User: The target is a DUF2147 domain-containing protein: MGFIATGLGAQVARAETIHGTWENPTGDVRVVTQPCGENLCGKVSWASDLAKKDAAAGGTPNLVGTSLLRDYRLTKPGHWKGNVFVPDLGGTYYSTIKQLDAGRIKISGCILGGLLCKSQIWKKV
The starting minibinder is: PPSALEEFFRNARGPFGRIFALYRIVERYPEYFRRLAASLPRDEDDDDAQFEAFMERAEELLRELEP

This is the structural model for those sequences.
């Protein structure tokens, strides 16, 4: 039964690559990514007091547990399309995720029908 | 004197911080900013270059719209 062990290792590596805990560039928020049906979702697992204060001012009083990354669908290997909720602005934006490597993902938010996008690189913690 | 754009960015913090704060201002003047964004080079793998060019031009336009 050696092939089962090696096969499971490959699948586990792929699942662990995008699923995990990711920290934003300023270190103020951590998000846990996990499956939601056939899609990828992310909820806030930890946030600094400053991030919590800004989120509350923007209409999100309970930042930890908030669904931040919403219903991302895999479009090609390492690429997802979905929506991101930005608590300090109180808005949800079209978004893409690109996995750069095992420990880095690039999250983009877009407006104007996708004409204007800006990205951040989040690191696995 | 500080621009309205600078003041707006100082007040935006959170998971994405100031990076998306401009989006609320841009949505108030969508025709101006859609034309601006469409006039800039676009590379799926280099959103930052377009965004930086947009920021540079947007500040000029916003000063004309918000005295």
């Amino acid at each position: 039964m050696g092939f089962i062990a090696t096969g499971l290792g490959a699948q586990v590596a792929r699942a662990e690559t995008i699923h995990g805990t990711w920290e934003n560039p300023t270190g103020d928020v951590r998000v846990v990514t996990q499956p939601c049906g056939e899609n990828l979702c992310g909820k806030v697992s930890w946030a600094s007091d400053l991030a919590k204060k800004d989120a509350a001012a923007g209409g999100t009083p309970n930042l930890v547990g908030t669904s931040l990354l919403r219903d991302y669908r895999l479009t090609k290997p390492g690429h997802w399309k979905g929506n991101v909720f930005v608590p300090d602005l109180g808005g949800t934006y079209y978004s893409t995720i690109k996995q750069l490597d095992a420990g880095r993902i690039k999250i983009s938010g877009c407006i104007l029908g996708g004409l204007l996008c800006k990205s951040q690189i989040w690191k696995k913690v | 004197p500080p621009s309205a754009l600078e003041e707006f960015f100082r007040n935006a913090r959170g998971p994405f911080g100031r990076i998306f704060a401009l989006y609320r201002i841009v949505e108030r003047y969508p025709e101006y900013f859609r034309r601006l964004a469409a006039s800039l080079p676009r590379d799926e793998d280099d959103d930052d270059a377009q965004f930086e060019a947009f920021m540079e031009r947007a500040e000029e336009l916003l000063r004309e719209l918000e005295p």
Where do they meet?

Expert: Binder helix 2 lays F16, I19, F20 and Y23 across a largely hydrophobic face of the target's strands, including V84, V86 and I107 to I111. Helices 3 and 4 cover target L115 to S119. All structures and binding outcomes here are computational predictions, with no experimental measurement behind them.

User: With this as the parent sequence, what do V26W, D48Q and F54L do?

Expert: Predicted affinity decreases, and no reliable pose emerges. In the parent, V26 touches target I111 and L112, D48 pairs with target K118, and F54 rests on target L116. Crowding by tryptophan, the lost charge or the smaller leucine could each be responsible.

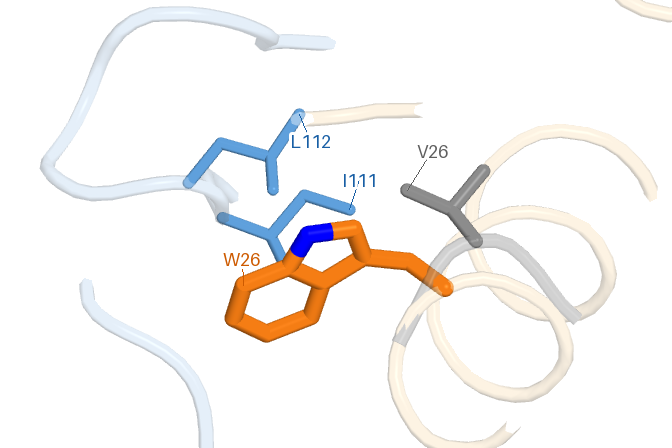
V26W beside target I111 and L112, with the old side chain gray, the new one orange and target residues blue. These views use one predicted model apiece and draw its polar contacts as dashes; the text follows the consensus of the predictions, so the two can differ.

User: What about R13V and R34F?

Expert: Predicted affinity holds about level, so the parent stays. At loop position 13, valine loses the salt bridge to target D54 but still touches it and keeps the backbone hydrogen bond to target D88. F34 meets target L115 as arginine does, suggesting that either side chain offers enough nonpolar surface.

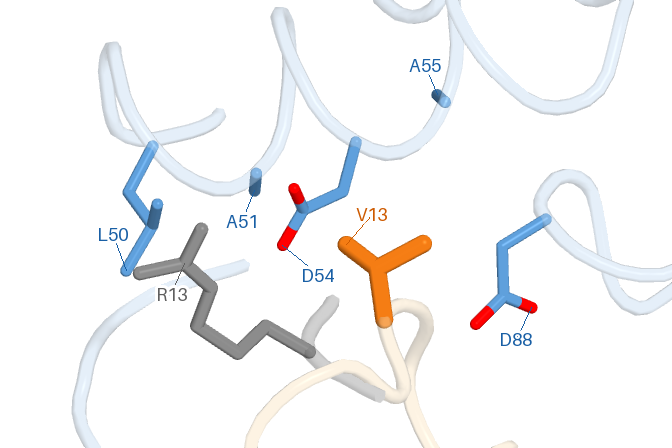
R13V near target L50, A51, D54 and D88.

User: And G14H with F51Q?

Expert: The pair decreases predicted affinity and leaves the binder's placement uncertain. Loop residue G14 grazes target D54 and D88, where histidine may not fit. On helix 4, glutamine removes a ring that lies against target L116 and K118.

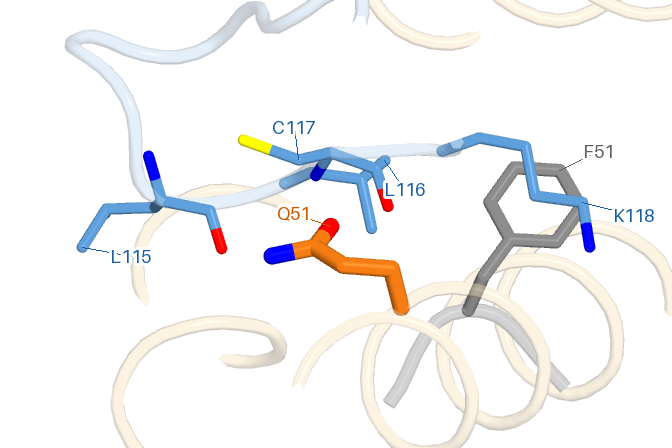
F51Q near target L116 and K118.

User: How do F16Y, F33W and R42K fare?

Expert: Predicted affinity decreases, with no dependable pose. The parent's F16 sits among target L68, V84, I107 and W122, where burying a hydroxyl may be costly. On helix 3, the other mutations enlarge a ring near target L112 and replace an arginine that hydrogen-bonds to the backbone of target G114.

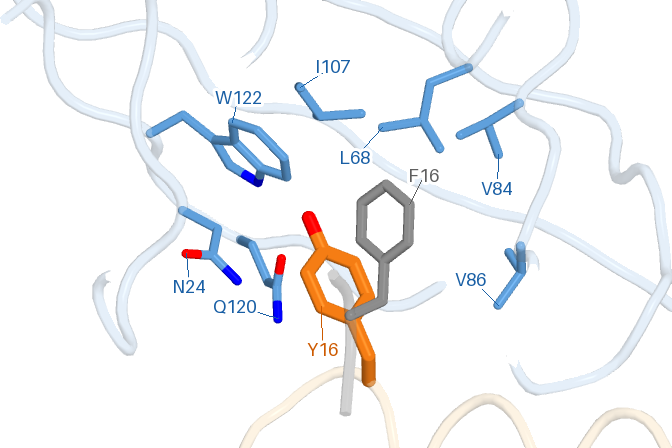
F16Y among target L68, V84, I107 and W122.

User: What happens with I19L and Y23E?

Expert: Predicted affinity increases, and this variant becomes the parent sequence. Whereas I19 touches target K118 and Q120, L19 reaches target G109, I111, L116 and K118. E23 gives up tyrosine's hydrogen bonds to the target backbone and touches only I111. Leucine seems to take over part of the tyrosine's patch as helix 2 resettles, though neither mutation is tested alone.

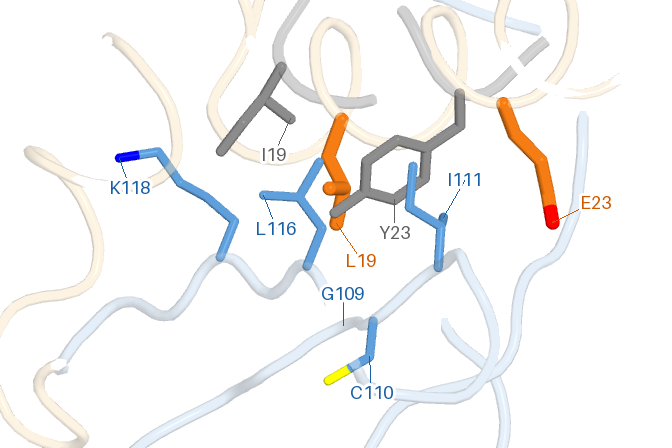
I19L and Y23E with target G109, I111, L116 and K118.

User: What do V26L, Y32E and P41R do?

Expert: Predicted affinity is essentially unchanged, and none is kept. Leucine touches target L112 just as valine does, and position 32 stays off the interface. R41 only brushes target G114 and L115, while neighboring binder R42 loses its hold on both.

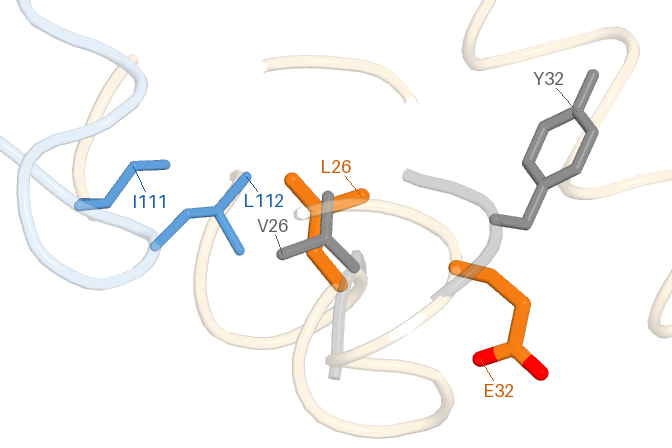
V26L and Y32E, shown with target I111 and L112.

User: How about N11Y, F16E, F33V and R34F?

Expert: There is a large decrease in predicted affinity, and no clear pose. The parent's F16 now lies against target I107 and S108, so glutamate would probably bury an unpaired charge. V33 may also cover target L112 less well, and the other two mutations cloud the cause.

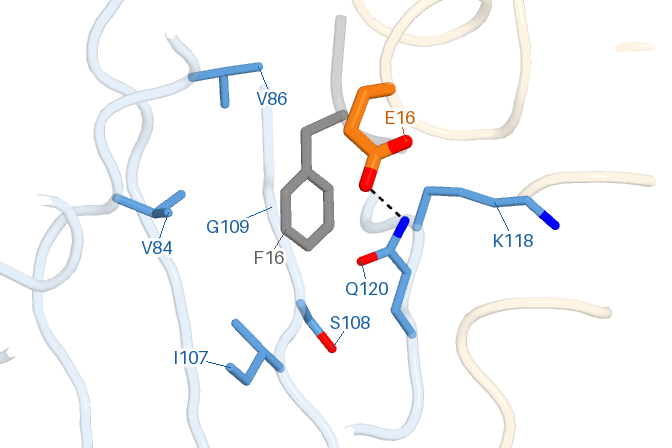
F16E near target V84, I107 and S108.

User: What if E23Y comes with F33A?

Expert: Predicted affinity decreases, and the pose becomes uncertain. The restored tyrosine may compete with binder L19 for the patch around target I111, while alanine removes the ring covering target L112.

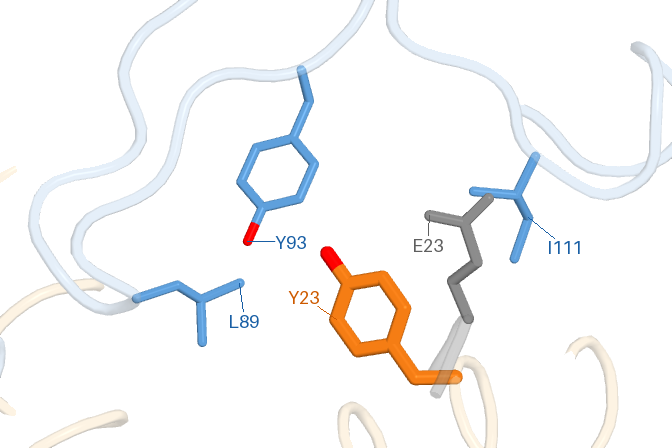
E23Y near target L89, Y93 and I111.

User: And F16Y, L19F, A21I and A37T?

Expert: Together they sharply decrease predicted affinity, giving no trustworthy pose. Each enlarges a side chain already touching the target: F16 and L19 on the strands, A21 at target L89 and A37 at target L115. Overcrowding is a plausible cause.

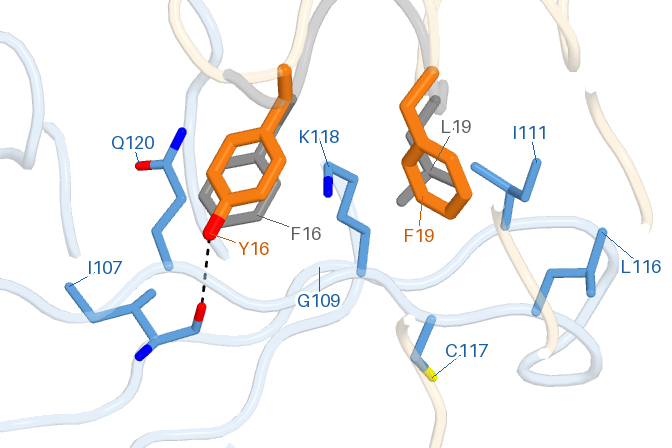
L19F and F16Y with target I107, I111, L116 and K118.

User: What comes of R13N, A21F, D47E and D48E?

Expert: Predicted affinity decreases, without a settled pose. Asparagine cannot keep R13's salt bridge to target D54, and phenylalanine may crowd target L89. Both helix 4 acids keep their charge but lengthen, which might alter their fit at target K118 and S119.

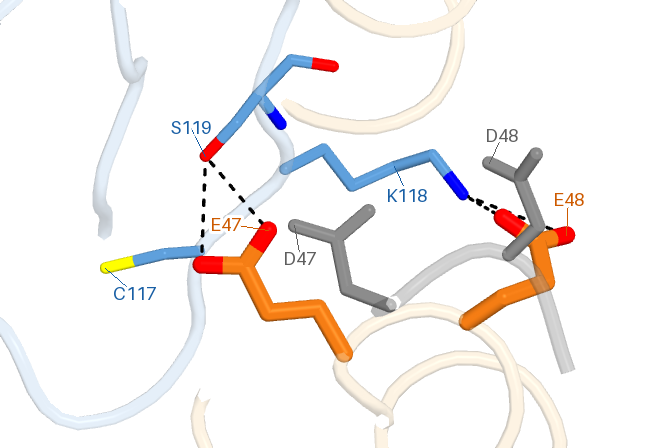
D47E and D48E beside target C117, K118 and S119.

User: What about R42W, E44Q and D48Q?

Expert: This variant decreases predicted affinity and cannot be placed reliably. Tryptophan may forfeit R42's hydrogen bond to target G114, and Q48 lacks the charge that pairs with target K118. E44 bonds to target K106 through backbone, so its replacement may matter less.

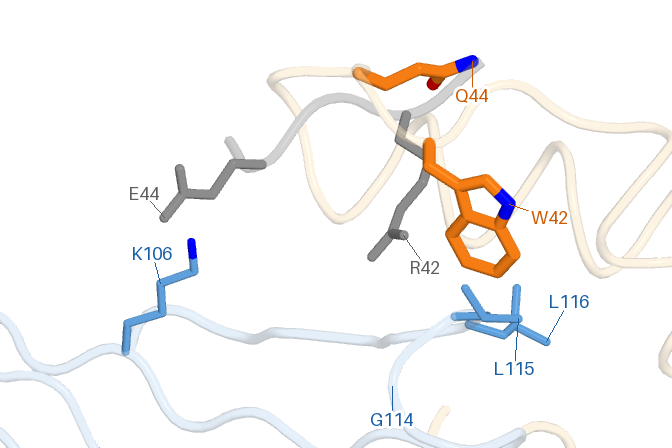
R42W and E44Q with target K106, G114 and L115.

User: How do G17E, P41R and D47E fare?

Expert: Predicted affinity increases greatly, making this the parent sequence. On helix 2, E17 rests against target V86 and D88, adding packing that glycine cannot offer, despite D88's like charge. R41 takes over contact with target L115 from binder R42, and E47 keeps aspartate's contacts with target C117 to S119. P41R and D47E each appear in earlier variants without a gain, which points toward G17E or the combination but isolates neither.

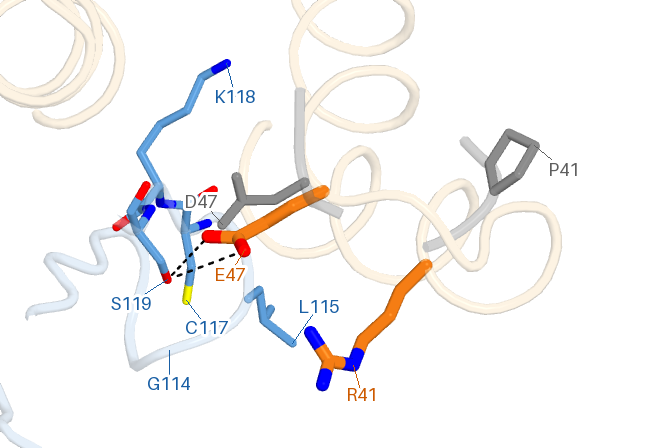
D47E and P41R with target L115, C117, K118 and S119.

User: And A4E, E6F, A12M and D45S?

Expert: Predicted affinity increases, and all four enter the parent sequence. The contacts do not explain why. M12 only skims target L89, the other three positions have no lasting target contact before or after, and binder Q50 loses its contacts with target L115 and L116.

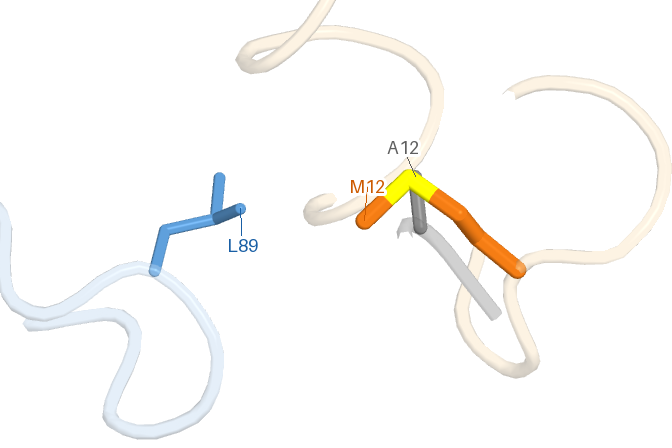
A12M beside target L89.

User: What do L19Q, A38I, R41L and E47I do?

Expert: Predicted affinity decreases steeply, with no convincing pose. Glutamine puts a polar group where L19 meets target I111 and L116. L41 and I47 lack side chains able to hydrogen-bond to target L115 and S119, and I38 adds bulk near that same L115. Any of these could contribute.

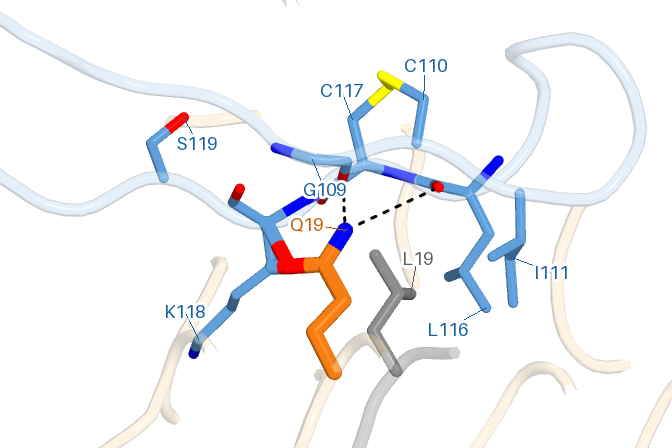
L19Q among target G109, I111, L116 and K118.

User: What about E17G, L19I, E23Y and A38L?

Expert: The result is a decrease in predicted affinity. Glycine gives up the packing against target V86 and D88, and isoleucine, which branches closer to the backbone, misses target G109 and C110. Y23 touches only target I111, as glutamate does. L38 gains contact with target L115, apparently too little to compensate.

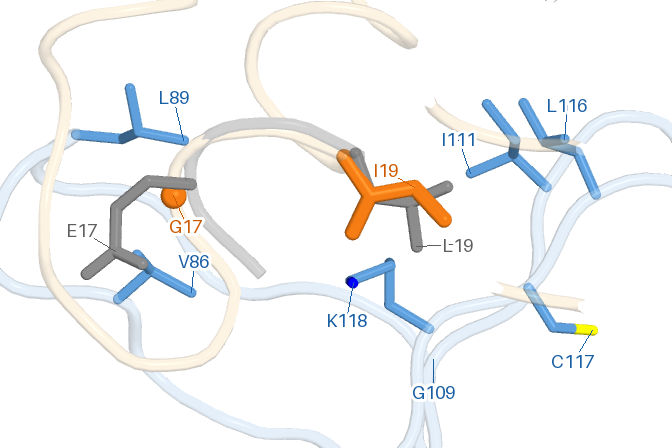
L19I and E17G with target V86, G109, I111 and L116.

User: And F16I with E23V?

Expert: Predicted affinity decreases greatly, and the pose is unresolved. Isoleucine may fail to fill the ring's place at target I107 and S108. Valine could suit target I111, but both new residues are beta-branched and may destabilize helix 2.

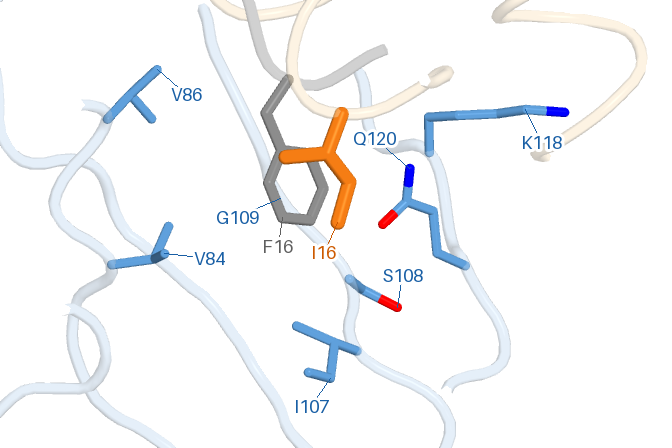
F16I near target V84, I107 and S108.

User: Which design is best overall?

Expert: It carries A4E, E6F, A12M, G17E, I19L, Y23E, P41R, D45S and D47E. Its interface is confidently modelled, and its predicted affinity is far above the starting design's. Its sequence is: PPSELFEFFRNMRGPFERLFALERIVERYPEYFRRLAASLRRDESDEDAQFEAFMERAEELLRELEP

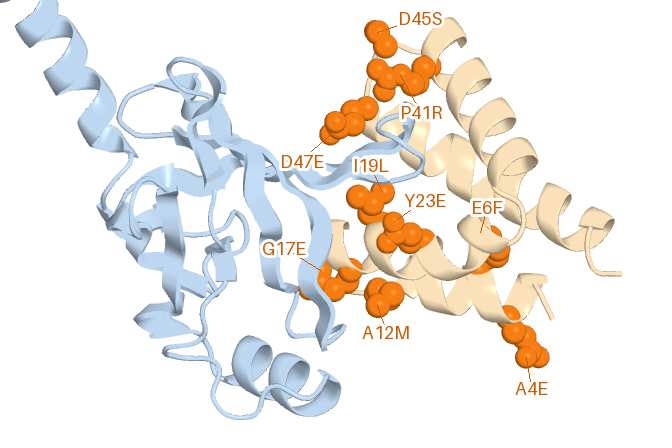
The final complex, with the target pale blue, the binder pale orange and side chains that differ from the start as orange spheres.

User: What does this target want from a binder?

Expert: The predictions favor a hydrophobic center on helix 2: phenylalanine at 16 against target I107 and S108, leucine at 19 spanning target G109, I111 and L116, and F20, never varied, on target V86 and Y93. Binder V26, F33, A37, F51 and F54 extend this nonpolar cover over target L112, L115 and L116.

Around that center, they favor glutamates at 17 and 23, arginine at 41 bonding to the backbone of target L115, and acids at 47 and 48 facing target S119 and K118.

They disfavor variants that replace F16 or L19, neutralize D48, enlarge A21 or restore Y23 once position 19's contacts have shifted. Because the mutations always come in groups, each of these preferences is an inference.